The starting design was a nanobody modelled against integration host factor subunit alpha, part of a DNA-bending protein from Caulobacter vibrioides.

Target: MKGATLTRADLCEAVHEEVGLTRQDCAGLVERTLDLVAEALEQGETVKLSGFGVFQVRAKRARMGRNPKTGEPAEIEPRRVIGFRASQVMKARIDRALGG

Starting design: QVQLVESGGGLVQAGGSLRLSCAASGRIYSILAMAWFRQAPGKEREFVAAVLDNGSTRYADSVKGRFTISRDNAKNTVFLQMNSLKPEDTAVYYCAALLVLREGGTRIFNKYWGQGTQVTVSS

Backbone model:
Amino acid sequence: MKGATLTRADLCEAVHEEVGLTRQDCAGLVERTLDLVAEALEQGETVKLSGFGVFQVRAKRARMGRNPKTGEPAEIEPRRVIGFRASQVMKARIDRALGG
Amino acid sequence: QVQLVESGGGLVQAGGSLRLSCAASGRIYSILAMAWFRQAPGKEREFVAAVLDNGSTRYADSVKGRFTISRDNAKNTVFLQMNSLKPEDTAVYYCAALLVLREGGTRIFNKYWGQGTQVTVSS
């Protein structure tokens, strides 16, 4: 679990196992789904996967830090990040599985 | 705000034909897949047929060669043509869809089910 990375191929195999579509059809569906998610995020829109969670693009505000070499105050430039927030259903599933 | 409405069910003699339709209503951004499932009394719901957004189709072995799924993208409607019907095809037929909605700057991916339509094939 930790130390292993899920890939698109792993997702395709899981979908094939669950729904009985061919691996090729599953791969196409996974690819199209990820493309639709990316398209929405590129436009700054939020993506909600019902029962799973929400992806959103956020701007991080400029803030004052310090230069690690000199110790002098330095402004850290604003940037964009993609945030994820799990649904309550997903949080409950994780809590149950990991025992807290 | 999204509704799947099935129609076309009924009573038919063995060897006959029926055509089911399922219309998806609402503000739909994209349709990833539409499918038909069926459930006979006392049995688990089973897969019948699906059509994906790339046009690929899939059928359960028990209906191959007799049933044809098709989709009218302009009307967000899927059809199931059922030929050479047998008494074992008797079931409530459910439409299902994987949809993307767009509401106020949010794209919502979800699965939806219709309420079902009864198909009864008499001997």

All structures and binding outcomes here were predicted by computation, and none was measured. Numbering is sequential along each chain, not an antibody scheme, and residues are the binder's unless assigned to the target.

CDR3 lay along a target strand, forming backbone hydrogen bonds with target Thr46, Lys48 and Ser50. Its Phe109 filled a pocket lined by target Thr33, Leu36, Val37, Val47 and Leu49, while Arg107 formed salt bridges with target Glu39 and Glu45. CDR1 and CDR2 covered the neighbouring helix and loop, where Tyr29 hydrogen-bonded to target Glu39 and Asp53 paired with target Arg32.

## Step 1: Position 110

Asn110Tyr underperformed the starting design in silico. The ring touched target Ser50, as asparagine had, but contacts elsewhere disappeared, including a hydrogen bond from the Phe109 backbone to that serine.

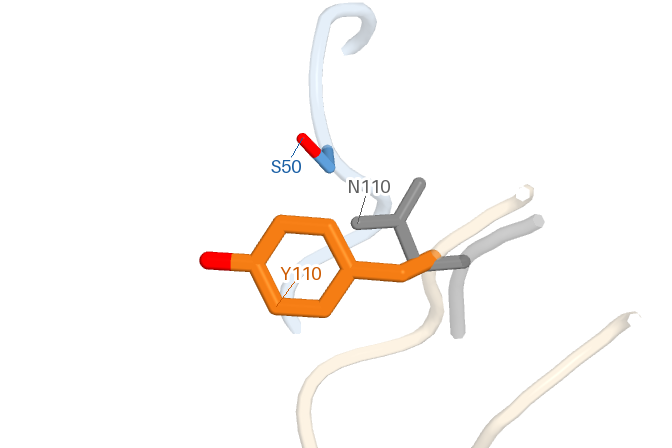
Asn110Tyr beside target Ser50, with the old side chain gray, the new one orange and the target blue. These views use one predicted model apiece and draw its polar contacts as dashes; the text follows the consensus of the predictions, so the two can differ.

## Step 2: Positions 106 and 109

Thr106Ile with Phe109Tyr produced a large predicted loss. Formerly resting against target Thr46, residue 106 now made backbone bonds with target Thr46 and Lys48, while residue 109 retained only target Leu49. CDR3 appeared to have slipped along the strand.

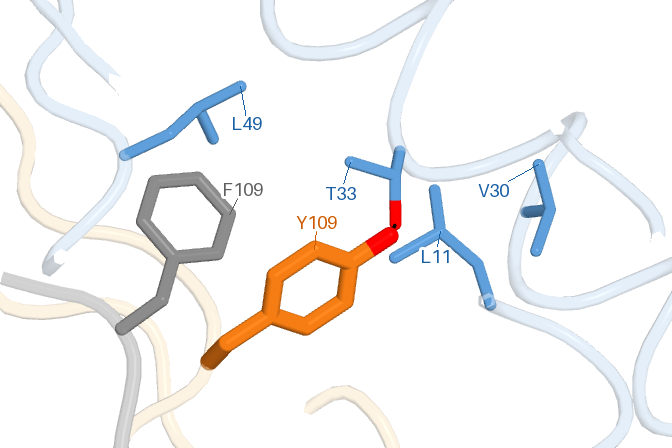
Phe109Tyr near target Thr33 and Leu49, with the old binder overlaid on the new pose.

## Step 3: Positions 53 and 58

Asp53Arg and Arg58Gln together underperformed in silico. The salt bridge with target Arg32 gave way to two adjacent positive charges, a likely source of repulsion. Residue 58 also lost its hydrogen bond to target Gly20.

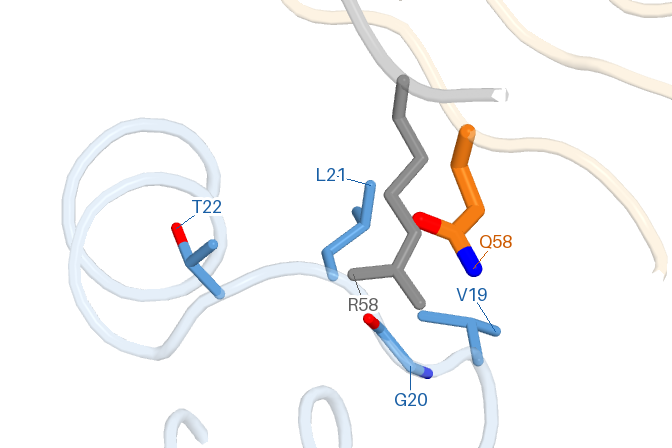
Arg58Gln beside target Gly20 and Leu21.

## Step 4: Positions 56, 107 and 109

Combining Ser56Leu, Arg107Lys and Phe109Leu brought a large predicted loss. Leu56 made fuller contact with target Asp25, but Lys107 no longer reached target Glu39, Ala40 or Gln43. Within the pocket, Leu109 touched only target Leu49, probably leaving it underfilled.

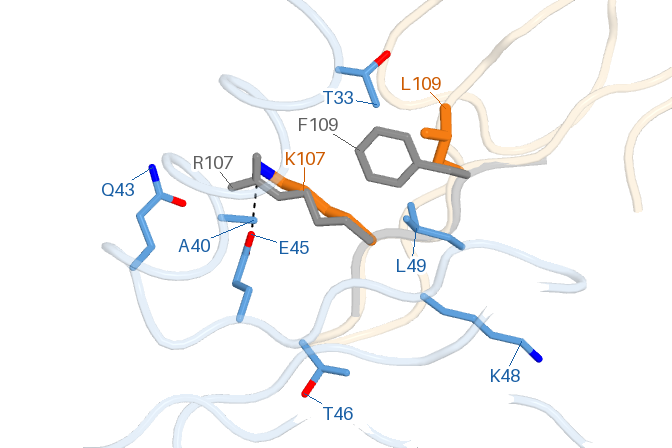
Arg107Lys and Phe109Leu near target Glu45 and Leu49.

## Step 5: Positions 52 and 105

Leu52Phe with Gly105Leu underperformed badly in silico. Residue 52 exchanged target Leu21 for Leu29, and the backbone bond of residue 105 moved from target Thr46 to Ser50, suggesting a displaced CDR3.

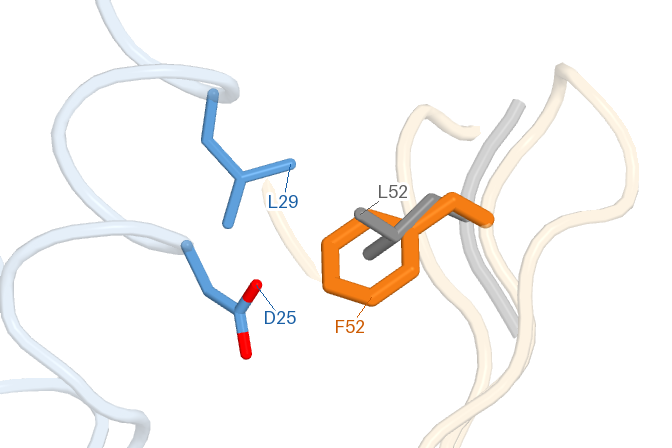
Leu52Phe near target Asp25 and Leu29, with the old binder overlaid on the new pose.

## Step 6: Positions 29, 53 and 105

Tyr29Trp, Asp53Ser and Gly105Ser left the prediction about level and were not kept. Ser105 preserved the backbone bond to target Thr46. Polar links to target Glu39 and Arg32 vanished, so the contacts did not explain the tie.

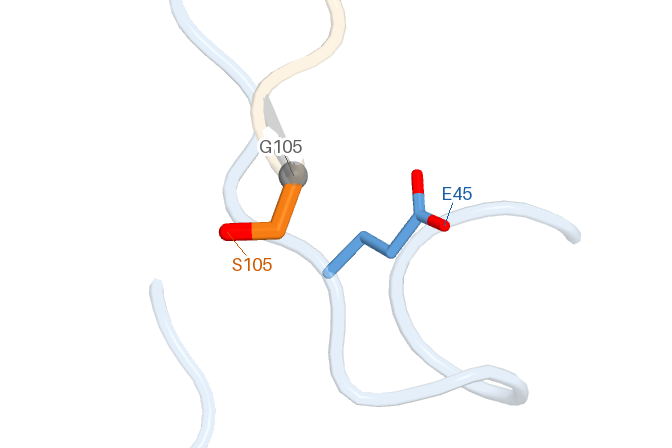
Gly105Ser beside target Glu45.

## Step 7: Positions 29, 98 and 109

Tyr29Arg, Leu98Phe and Phe109His gave a large predicted loss. The nanobody could not be placed reliably, leaving its contacts unknown. The more polar histidine may have suited the hydrophobic pocket poorly, but was not tested alone.

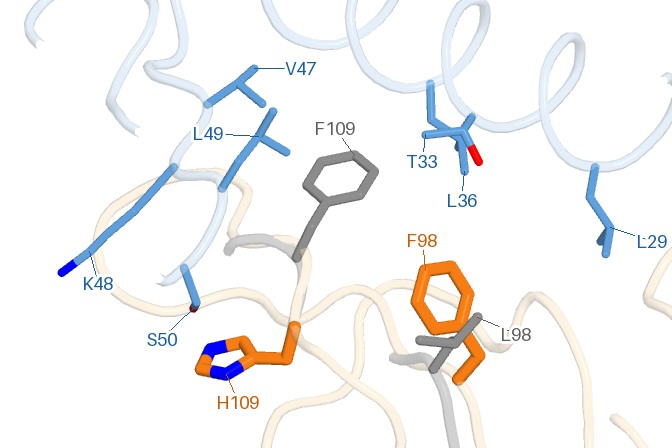
Phe109His and Leu98Phe with target Leu29, Leu36 and Leu49.

## Step 8: Position 109

Phe109Tyr alone underperformed in silico. Backbone bonding survived, but the ring lost target Thr33, Leu36 and Val37, the pocket's helical wall. The added hydroxyl was probably unwelcome in such nonpolar surroundings.

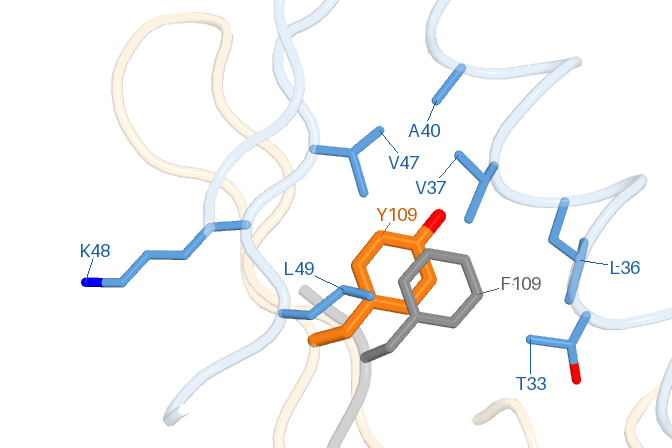
Phe109Tyr among target Leu36, Val37, Val47 and Leu49.

## Step 9: Positions 108 and 109

Ile108Tyr with Phe109Ile was a predicted loss. Tyr108 lay against target Lys48 much as isoleucine had. Ile109 kept the strand pairing but reached only target Leu49 in the pocket, again suggesting too small a side chain.

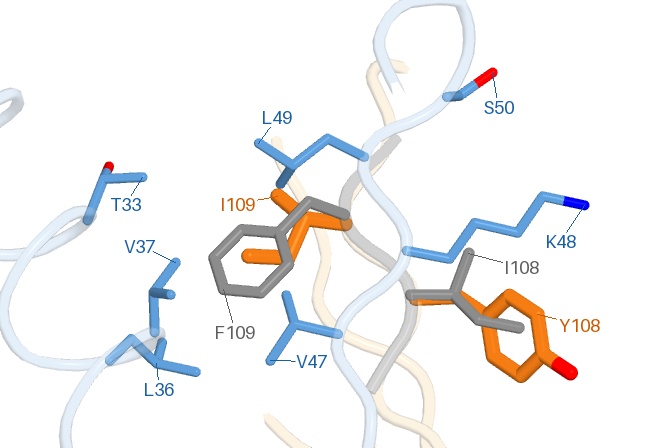
Phe109Ile and Ile108Tyr near target Lys48 and Leu49.

## Step 10: Positions 53 and 58

Asp53Glu with Arg58Lys outperformed the starting design in silico and became the current lead. Both charges were conserved: Glu53 maintained the salt bridge to target Arg32, and Lys58 stayed against target Gly20 and Leu21. No new contact accounted for the gain.

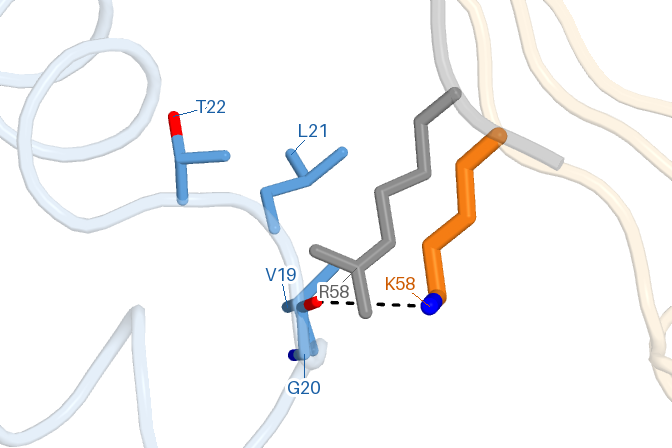
Arg58Lys beside target Gly20 and Leu21.

## Step 11: Positions 30, 33 and 107

Ser30Val, Ala33Met and Arg107Trp yielded a predicted gain, and all were carried forward. Val30 settled onto target Leu36, which serine had only grazed, while Met33 just brushed target Leu21. Trp107 replaced the salt bridge to target Glu45 with a hydrogen bond and spread across target Leu36, Glu39 and Ala40. Arg102 took over hydrogen bonding to target Gln43. Better burial of target Leu36 plausibly helped, though no substitution was isolated.

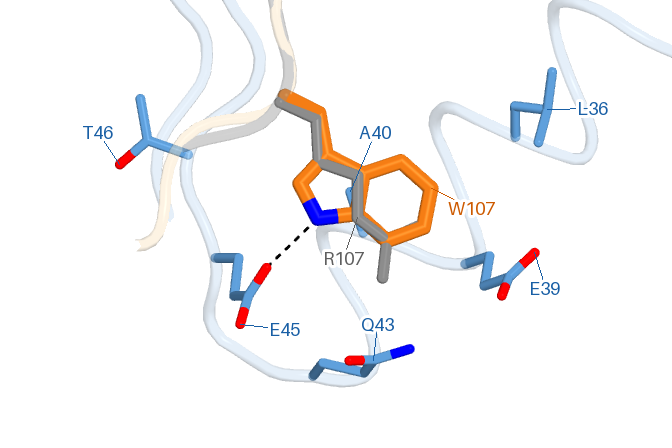
Arg107Trp among target Leu36, Glu39, Ala40 and Glu45.

## Step 12: Position 106

Thr106His roughly matched the current lead in silico and was not retained. Packing against target Thr46 became a hydrogen bond, apparently an even trade.

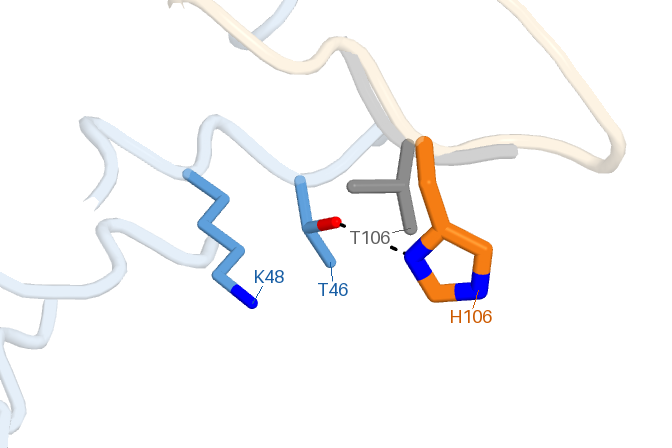
Thr106His beside target Thr46 and Lys48.

## Step 13: Position 58

Lys58Gly outperformed the current lead in silico and replaced it. Lysine had touched target Leu21 and hydrogen-bonded to the backbone of target Gly20; glycine hardly met either. However, framework Phe47 now reached target Val19 and Gly20, and Leu52 gained target Leu29. Removing the long side chain may have let these surfaces approach.

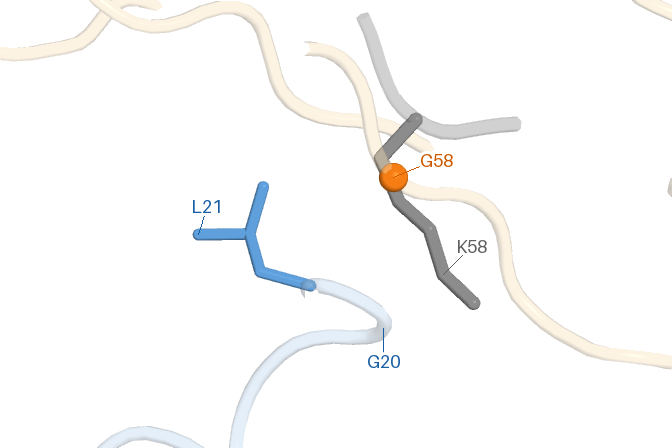
Lys58Gly beside target Gly20 and Leu21.

## Step 14: Positions 52 and 56

Leu52Phe and Ser56Ile resulted in a predicted loss. Phe52 lost contact with target Asp25, and Ile56 still touched that carboxylate but could not supply serine's hydrogen bond. The acid probably preferred a polar partner.

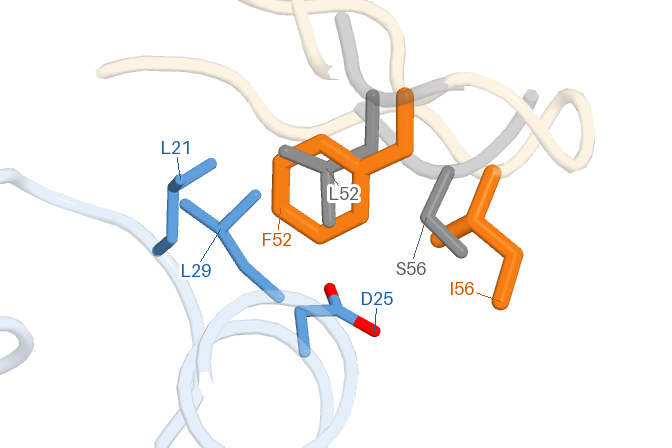
Leu52Phe and Ser56Ile near target Leu21, Asp25 and Leu29.

## Step 15: Positions 30 and 59

Val30Met with Tyr59Asn made little predicted difference, so the current lead stood. Met30 added contact with target Arg32, perhaps offset by Leu32 losing target Leu29 and Arg32. Residue 59 remained peripheral.

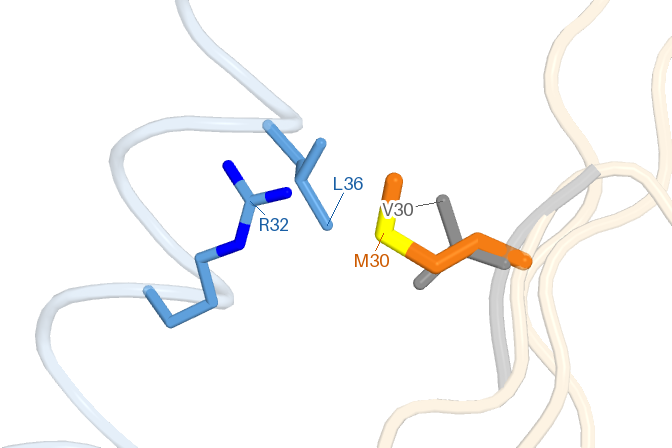
Val30Met beside target Arg32 and Leu36.

## Step 16: Positions 52, 105 and 109

Leu52Phe, Gly105Glu and Phe109Leu underperformed by a wide margin in silico. Phe52 kept leucine's partners, but Glu105 placed a negative charge against target Glu45, and Leu109 lost every pocket wall except target Leu49. Either defect could have contributed.

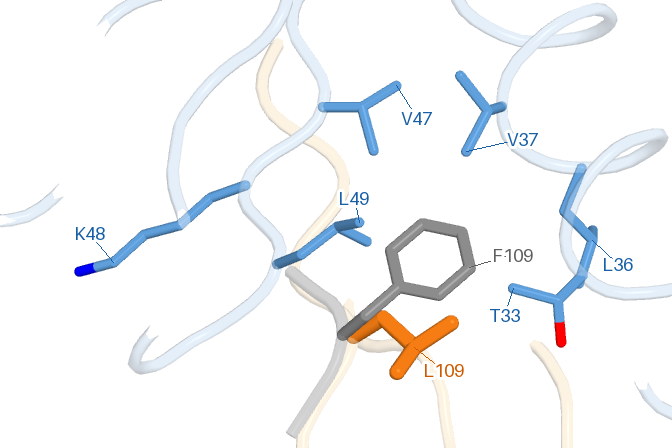
Phe109Leu among target Thr33, Leu36, Val37 and Leu49.

## Step 17: Position 109

Phe109Tyr, now made in the current lead, was again a predicted loss. The ring retained most of the pocket, and the residue hydrogen-bonded to the backbone of target Leu36 and Val37, although contact with target Thr33 was lost. Those bonds presumably did not repay the cost of burying a hydroxyl.

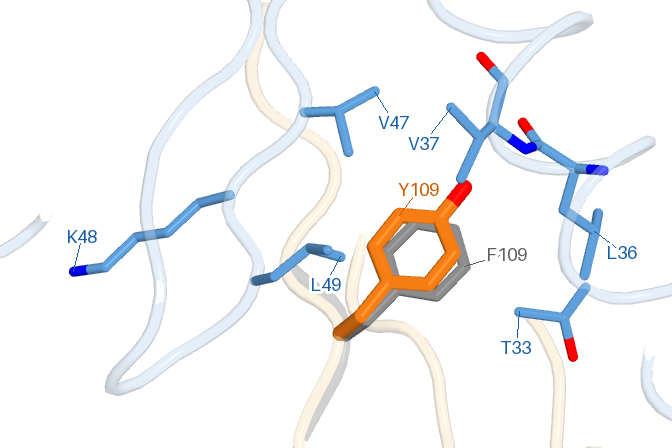
Phe109Tyr among target Thr33, Leu36, Val37 and Val47.

## Step 18: Positions 59, 108 and 110

Tyr59Val, Ile108Leu and Asn110Leu were about neutral in silico and were not adopted. Contact increased between residue 108 and target Lys48 but faded between residue 110 and target Ser50. Residue 59 still only skimmed target Gly20.

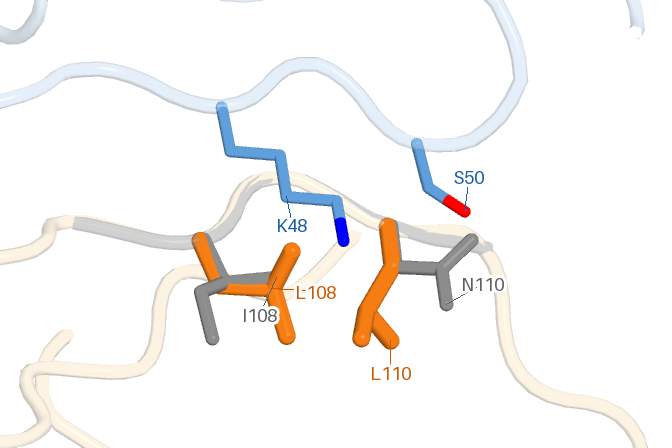
Ile108Leu and Asn110Leu beside target Lys48 and Ser50.

## Final design and target preferences

The best design came from step 13 and far outperformed the start in silico, with a confidently predicted interface. It carried Ser30Val, Ala33Met, Asp53Glu, Arg58Gly and Arg107Trp.

Final design: QVQLVESGGGLVQAGGSLRLSCAASGRIYVILMMAWFRQAPGKEREFVAAVLENGSTGYADSVKGRFTISRDNAKNTVFLQMNSLKPEDTAVYYCAALLVLREGGTWIFNKYWGQGTQVTVSS

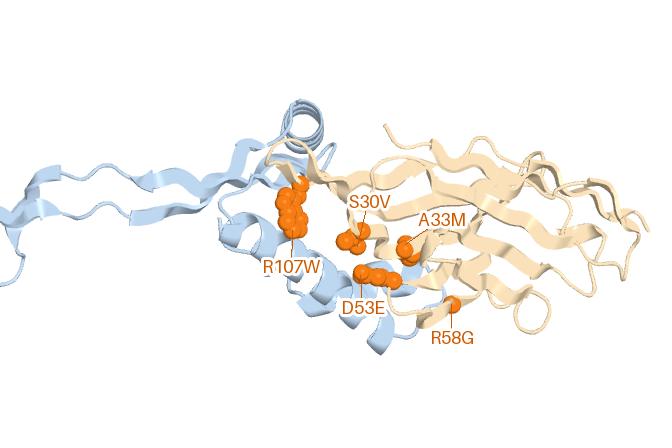
The final complex, with the target pale blue, the binder pale orange and side chains differing from the start as orange spheres.

The predictions favored a CDR3 whose backbone at positions 105, 107 and 109 paired with target Thr46, Lys48 and Ser50, with phenylalanine at 109 filling the hydrophobic pocket. Every design replacing it underperformed, although only tyrosine was tested alone. They also favored nonpolar cover of target Leu36 by Val30, Leu32 and Trp107, with Arg102 pairing with target Glu45.

In CDR2, the favored combination was leucine at 52, an acid at 53 facing target Arg32, serine at 56 bonding to target Asp25, and glycine at 58, apparently making room for Phe47. Positions 59, 106 and 108 tolerated some variation. The predictions argued against smaller or more polar residues at 109 and, from combined substitutions only, against phenylalanine at 52, positive charge at 53, and bulky or acidic residues at 105.